Researcher: A methionine, the second of an adjacent pair, sits amid the largely helical site on our target, a DUF4404 family protein from Methylococcaceae. The binder is an 89-residue miniprotein.

The target sequence is: MSQQKLNDVIHELKNQIASLEVSDAQAKQKLQSLVEGLEEKLRSPADAGHHHGLVEEVRDSVEHFEVEHPRITAILNDLMMTLSNMGI

The starting binder is: SREIERLARRERRIREELVGEARRLLRRVRDPRKRRAYAANIDVLDFVLRYLGRRLARVDPGDREDIRTLDRKIDEAEEFIRELIREIA

The two are predicted to dock like this:
């Protein structure tokens, strides 16, 4: 359910990261760091402090990518919903 | 299109009525840890719903797959906010 959905979103995000241009190095690095945090969330789902930090990082990333990367932005919004639903 | 207009009205109604209801109920929560957690979830839903509203304003009326995707995402947001209201109440 929620963990499978999170894993699916992580895979989609990794595919988009692989498609980024070399000139987007900072964007790529930002998303790779986010993926690492998400993978840690899968390993330690109950850490409330980590969970809230991830949600904030995802929200900031949506604002960063919305203009230039609409597909990534859509994935990040799905991710934000998935993470928030898991925290209930 | 009429379908897009209906979805946009629905997004706005959820945001104005259900997010508003959740925020009103939040004022009754005394535990500061619970209040902060609920507030964070409400803020995420408000953010997502506003994003969906922006998508609906720009969606191609002929792209029926994208419209169905937006419809499904609005449904998911509504379910989440209603569950959150039940938890706070």
């Amino acid at each position: 359910m929620s963990q499978q959905k999170l894993n699916d979103v992580i895979h989609e995000l990794k595919n988009q990261i692989a498609s980024l241009e070399v000139s987007d190095a900072q964007a790529k690095q930002k998303l790779q760091s986010l993926v690492e945090g998400l993978e840690e969330k899968l390993r330690s789902p109950a850490d409330a402090g980590h969970h809230h930090g991830l949600v904030e990082e995802v929200r900031d990333s949506v604002e960063h990518f919305e203009v230039e990367h609409p597909r990534i932005t859509a994935i990040l919004n799905d991710l934000m919903m998935t993470l928030s639903n898991m925290g209930i | 299109s009429r379908e897009i207009e209906r979805l946009a009205r629905r997004e706005r109604r959820i945001r104005e009525e259900l997010v508003g209801e959740a925020r009103r109920l939040l004022r009754r929560v005394r535990d500061p840890r619970k209040r902060r957690a609920y507030a964070a979830n409400i803020d995420v839903l408000d953010f997502v719903l506003r994003y969906l509203g922006r998508r609906l304003a720009r969606v191609d009326p002929g792209d029926r797959e994208d419209i169905r995707t937006l419809d499904r995402k609005i449904d998911e947001a509504e379910e989440f906010i209603r569950e959150l209201i039940r938890e706070i109440a």

How do they meet?

Modeller: The structures and binding effects here all come from computation, and none is an experimental finding. That methionine is the target's M81, touched by binder residues L45 and V48 from helix 2 and F80 from helix 3. The binder's F47 and Y51 lie against neighboring target surface, while its R54 and K73 form salt bridges with target E66 and D78. Each mutant is compared with the template, the best binder so far.

Researcher: What does A40F do in the binder?

Modeller: It is predicted to be neutral. The helix 2 alanine only grazes target R59, whereas phenylalanine reaches target H52 and V55. The added contact brings no clear benefit, so the template stands.

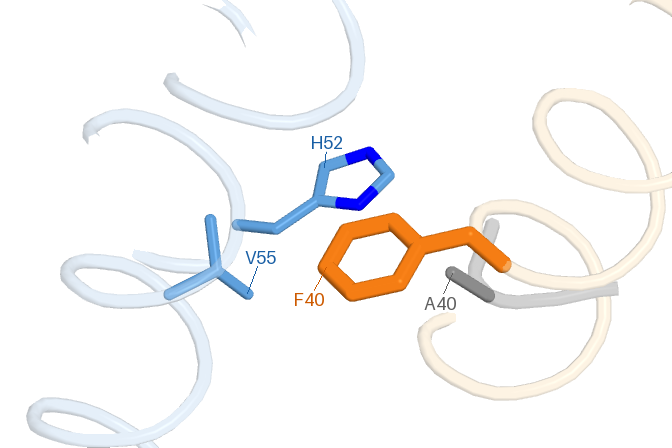
Binder replacement A40F beside target H52 and V55, with the old side chain gray, the new one orange and target residues blue. Dashes in these pictures mark polar contacts in a single prediction; a bond that most other predictions lack is treated as absent in the text.

Researcher: And N41E, next door?

Modeller: That mutant is predicted to bind far worse. The asparagine lightly touches target S84 and I88, and with glutamate no reliable binding arrangement emerges. A longer, charged side chain may be hard to accommodate beside these uncharged residues. N41 stays.

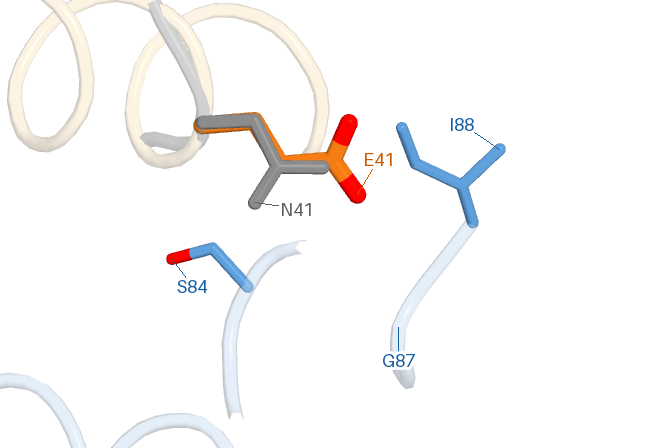
N41E, laid onto the earlier design's pose, with target S84, G87 and I88.

Researcher: How about E83D, on helix 3?

Modeller: It is expected to make little difference and is not kept. Glutamate brushes target N85 and I88, and the shorter aspartate has no lasting contact, so there is probably little to lose.

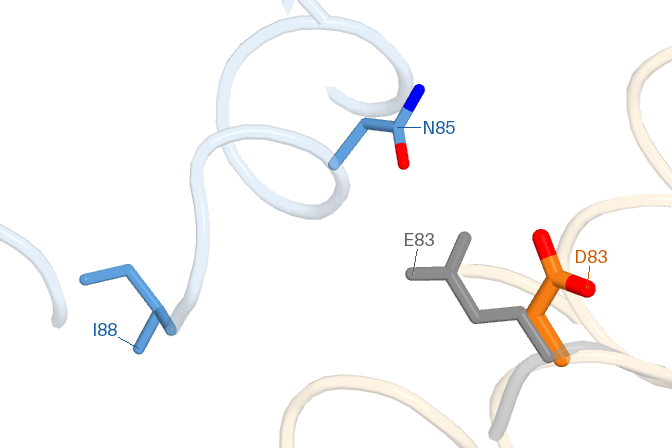
E83D with target N85 and I88.

Researcher: What happens with V48S?

Modeller: It is computed to be strongly favorable and enters the template. Like valine, serine touches target M81, but its hydroxyl also hydrogen bonds to target N77. Further along helix 2, the binder's Y51 gains contact with target E66 and a hydrogen bond to the backbone of target A74. A small polar side chain seems to suit this border between methionine and asparagine, perhaps letting the helix settle better.

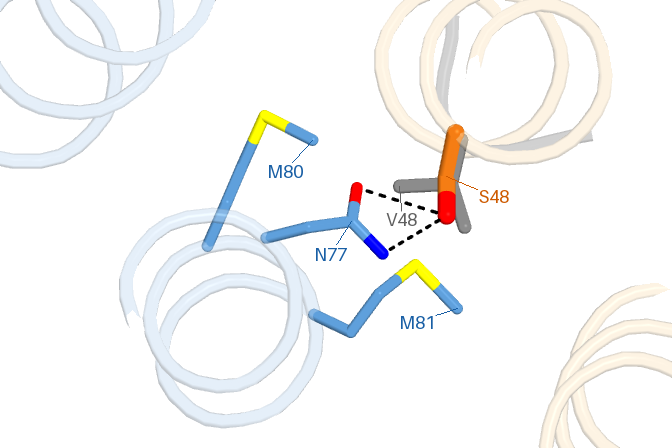
V48S with target N77, M80 and M81.

Researcher: Suppose we combine S48V, G62D and F80E.

Modeller: The combination is expected to hurt badly and is dropped. Valine gives up the hydrogen bond to target N77, and binder Y51 loses its bond to target A74. Phenylalanine 80 covers target M81, S84, N85 and I88, but glutamate only skims M81 and N85. Binder position 62, in a loop, has no steady contact either way. Undoing the serine is probably costly already, so the share due to F80E is unclear.

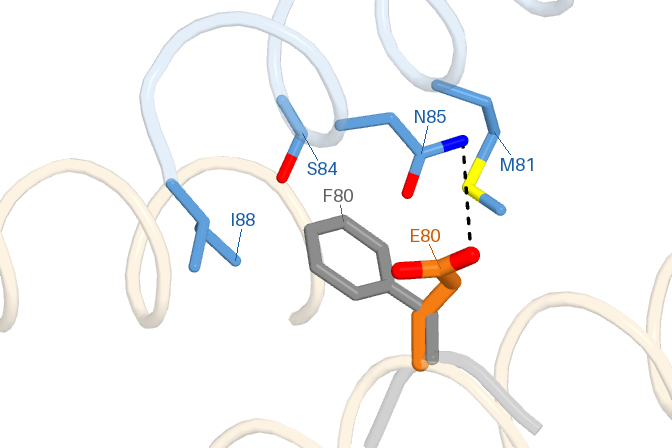
F80E with target M81, S84, N85 and I88.

Researcher: What about L52Q, R54K and R55L?

Modeller: Together they are predicted to be highly deleterious, leaving the template unchanged. On helix 2, R54 pairs with target E66, while L52 and R55 just reach target N77 and A74. The mutant cannot be placed with confidence. Lysine keeps the charge with less reach, and losing leucine might disturb the binder's own packing, but neither effect is isolated.

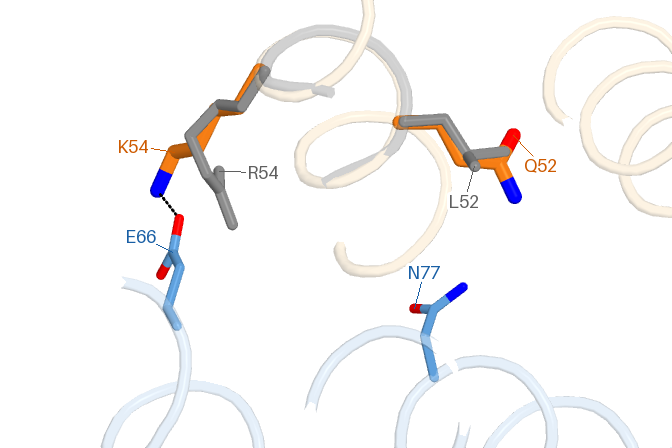
R54K and L52Q with target E66 and N77.

Researcher: And N41H with D43N and V44A?

Modeller: This mutant is predicted to bind much worse and is set aside. In the template, N41 hydrogen bonds to target S84 and touches I88. Histidine rests against target S84 and G87 without that bond. Alanine 44 keeps target M80 but loses S84, and position 43 grazes target R59 either way. The binder shifts, and its F80 leaves target S84 and I88, suggesting that this stretch of helix 2 helps position the whole interface.

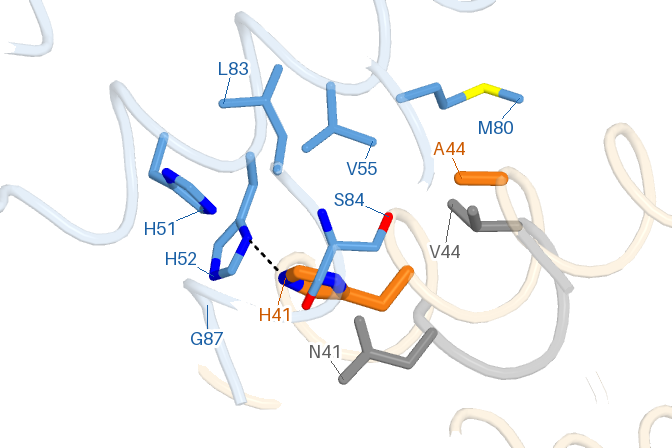
V44A and N41H with target H51, H52, V55, M80, L83, S84 and G87.

Researcher: What does A40F do in the present template?

Modeller: Here it is expected to help, and it is carried forward. Alanine has no steady partner, while the ring lies against target H52, V55 and E56, and binder V44 also gains V55. The same replacement is predicted to be neutral in the starting binder, so S48 may seat the helix in a way that makes the ring useful.

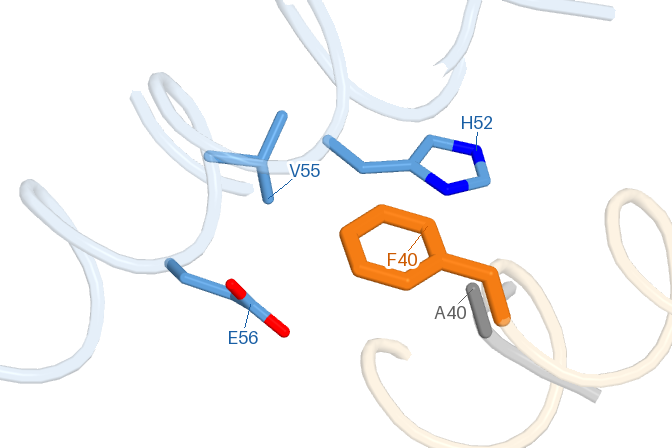
A40F with target H52, V55 and E56.

Researcher: How do F40E, F47Y and Y51N fare?

Modeller: They are computed to be very unfavorable as a set and are not kept. F40 loses the ring that covers target V55. F47, which lies across target R59, V62, E63 and M80, gains a hydroxyl. Y51, which meets target E66, T73, N77 and A74, shrinks to an amide. No dependable complex emerges. Lost aromatic surface is a plausible cause, though no single replacement can be blamed.

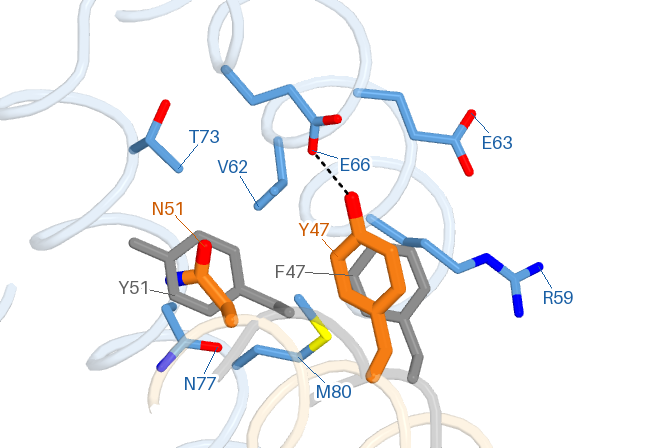
F47Y and Y51N with target R59, V62, E63, E66, T73, N77 and M80.

Researcher: What about K73S, on helix 3?

Modeller: It is predicted to be neutral, so the template keeps lysine. That lysine forms a salt bridge with target D78 but also sits near the positive target K5. Serine hydrogen bonds to D78 instead, while binder E76 now lies near that like-charged aspartate. The gains and losses may cancel.

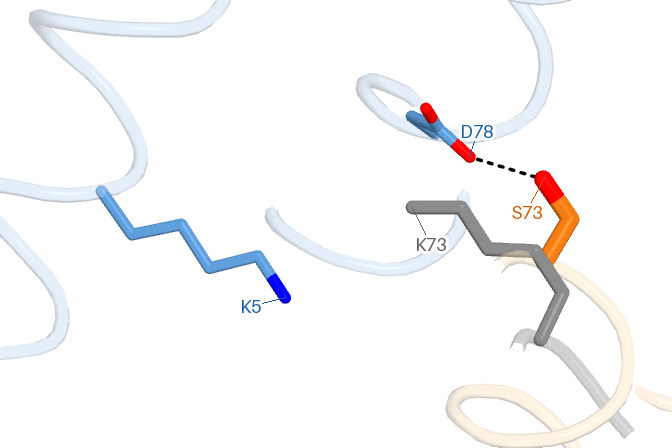
K73S with target K5 and D78.

Researcher: And T69H?

Modeller: It is expected to hurt and is left out. Threonine, on helix 3, has no lasting target contact, and histidine scarcely reaches target D78. Binder K73 presses against D78, and binder V44 loses target V55. These small changes do not clearly explain the result.

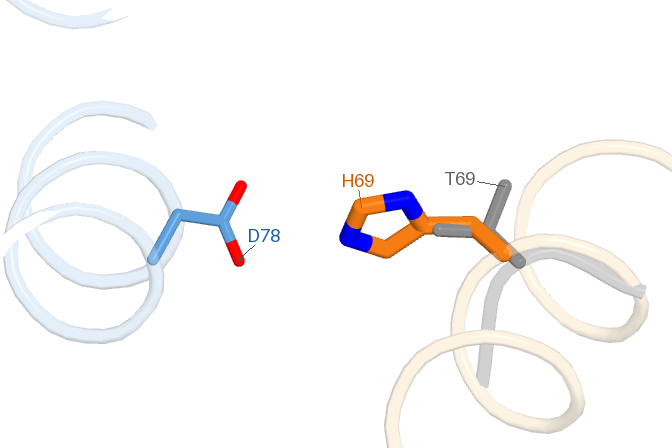
T69H with target D78.

Researcher: What does F80M do?

Modeller: The mutant is predicted to bind worse, so phenylalanine stays. Methionine keeps target M81 and N85 but misses I88, and binder V44 and L45 lose target V55 and M81, respectively. A flexible chain seems to fill this space less well than a broad ring, although both are nonpolar.

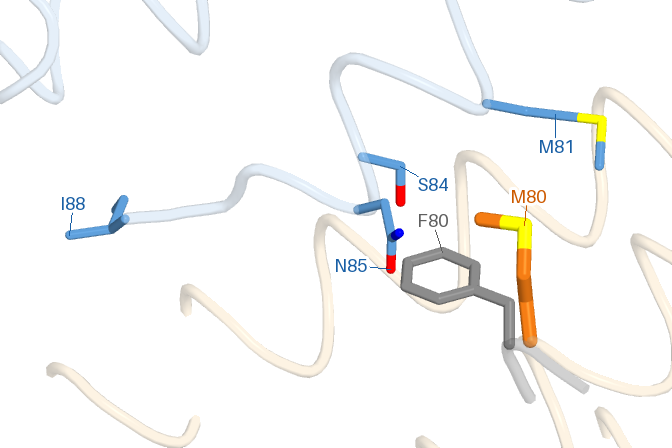
F80M with target M81, S84, N85 and I88.

Researcher: Consider L45V, K73S and E76F together.

Modeller: They are predicted to be beneficial, and all three join the template. Position 76 trades a salt bridge with target K5 for a ring against target K5, M81, T82 and N85. Valine 45 touches target M81 as leucine does, and serine 73 gives up target D78, only brushing N77. Binder E83 gains a hydrogen bond to target N85, while binder V44 loses target V55. K73S alone is predicted to be neutral, and the new ring is a plausible source of the gain, but it cannot be separated from its companions.

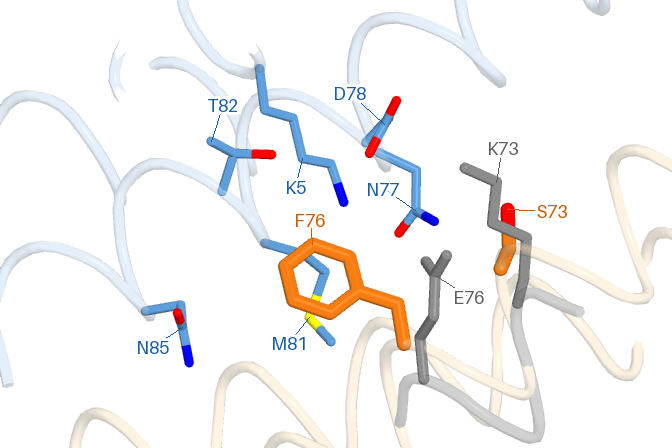
E76F and K73S with target K5, N77, D78, M81, T82 and N85.

Researcher: How about E83M?

Modeller: It is computed to have little effect and is not adopted. The hydrogen bond to target N85 gives way to nonpolar contact with target I88, apparently an even exchange.

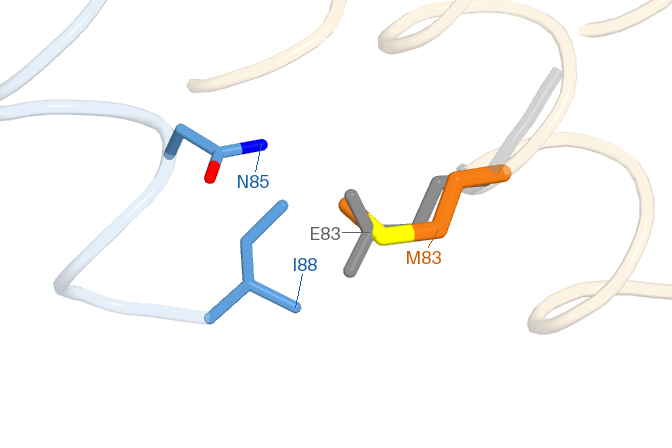
E83M with target N85 and I88.

Researcher: And F40H, V44K and F76V?

Modeller: That set is expected to hurt greatly, and the template stands. Histidine 40 keeps none of the ring's steady contacts with target H52, V55 and E56. Position 44 leaves target M80 and S84 for V55, and valine 76 hardly reaches target M81 and N85. Binder N41 and E83 also lose their hydrogen bonds. Reduced nonpolar coverage on both helices probably matters, though the effects are entangled.

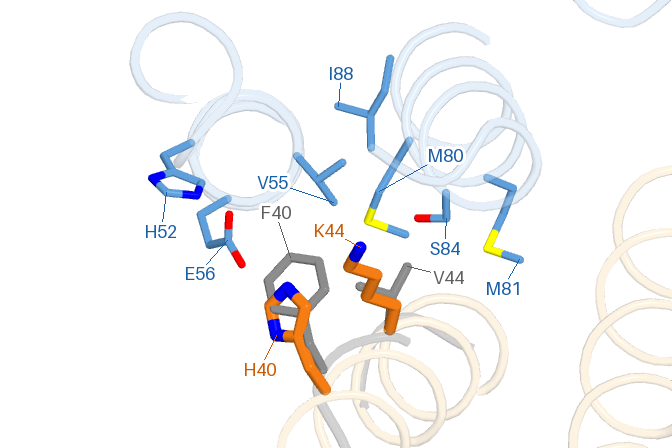
V44K and F40H with target H52, V55, E56, M80, M81, S84 and I88.

Researcher: What happens with F80Y?

Modeller: It is predicted to be neutral, and F80 remains. Tyrosine keeps the ring against target M81, S84, N85 and I88, adding hydrogen bonds to S84 and to the backbone of S84 and N85. Those bonds may only repay the cost of taking the hydroxyl out of water.

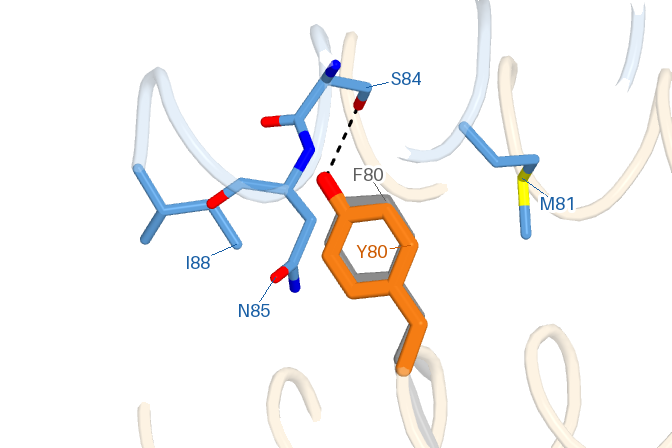
F80Y with target M81, S84, N85 and I88.

Researcher: And E87A, near the end of helix 3?

Modeller: No real change is expected, and it is not kept. Glutamate only grazes target I88, and alanine has no steady contact. Elsewhere, binder F80 loses target M81, while binder Y51 gains contact with target A74 and binder S73 bonds to target D78. Position 87 looks peripheral.

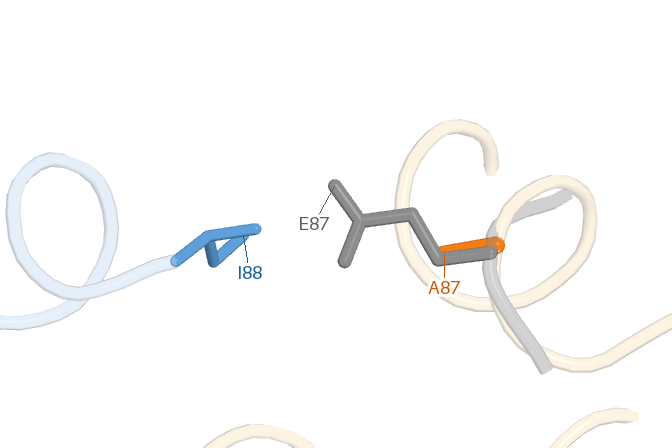
E87A with target I88.

Researcher: What about F47K, F76L and F80L?

Modeller: This mutant is predicted to bind far worse and is discarded. Lysine 47 loses the ring's broad contact and brings positive charge close to target R59. Both leucines still touch target M81, but position 76 loses target T82 and N85 while gaining D78, and position 80 loses target S84 and I88 while gaining M1. Repulsion and lost ring surface could both contribute.

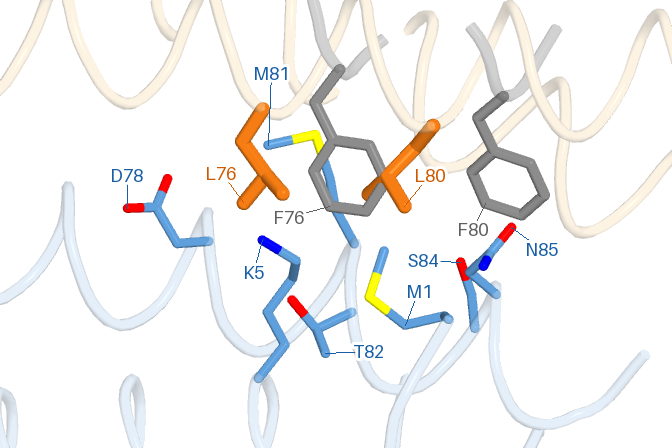
F76L and F80L with target M1, K5, D78, M81, T82, S84 and N85.

Researcher: Which design comes out best overall?

Modeller: The template carrying A40F, L45V, V48S, K73S and E76F, which is predicted to bind far better than the start, with a confidently modelled interface.

Its sequence is: SREIERLARRERRIREELVGEARRLLRRVRDPRKRRAYAFNIDVVDFSLRYLGRRLARVDPGDREDIRTLDRSIDFAEEFIRELIREIA

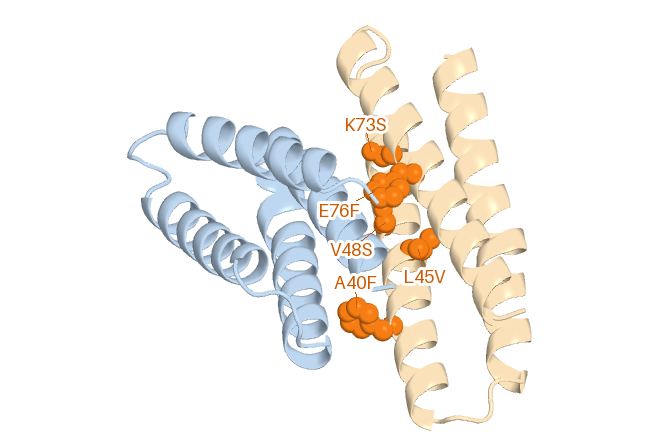
The whole final complex, with the target pale blue, the binder pale orange and side chains that differ from the start as orange spheres.

Researcher: So what does this target want from a binder?

Modeller: The predictions favor aromatic coverage with a few well-placed polar groups. On binder helix 2, that means a small hydrogen-bonding serine at 48 for target N77 and, with it, phenylalanine at 40 over target H52 and V55. The favored design also keeps N41 for target S84, nonpolar residues at 44 and 45 for target M80 and M81, rings at 47 and 51, and R54 for target E66. Of these, all but N41 are changed only in combination, so their individual importance is less certain.

On helix 3, the predictions favor phenylalanine or tyrosine at 80, spanning target M81 to I88, and probably a ring at 76 beside M81. Binder positions 73, 83 and 87 tolerate the replacements tried. Avoid glutamate at 41, valine at 48, histidine at 69 and methionine at 80, and be wary of exchanging the interface rings for smaller or charged side chains.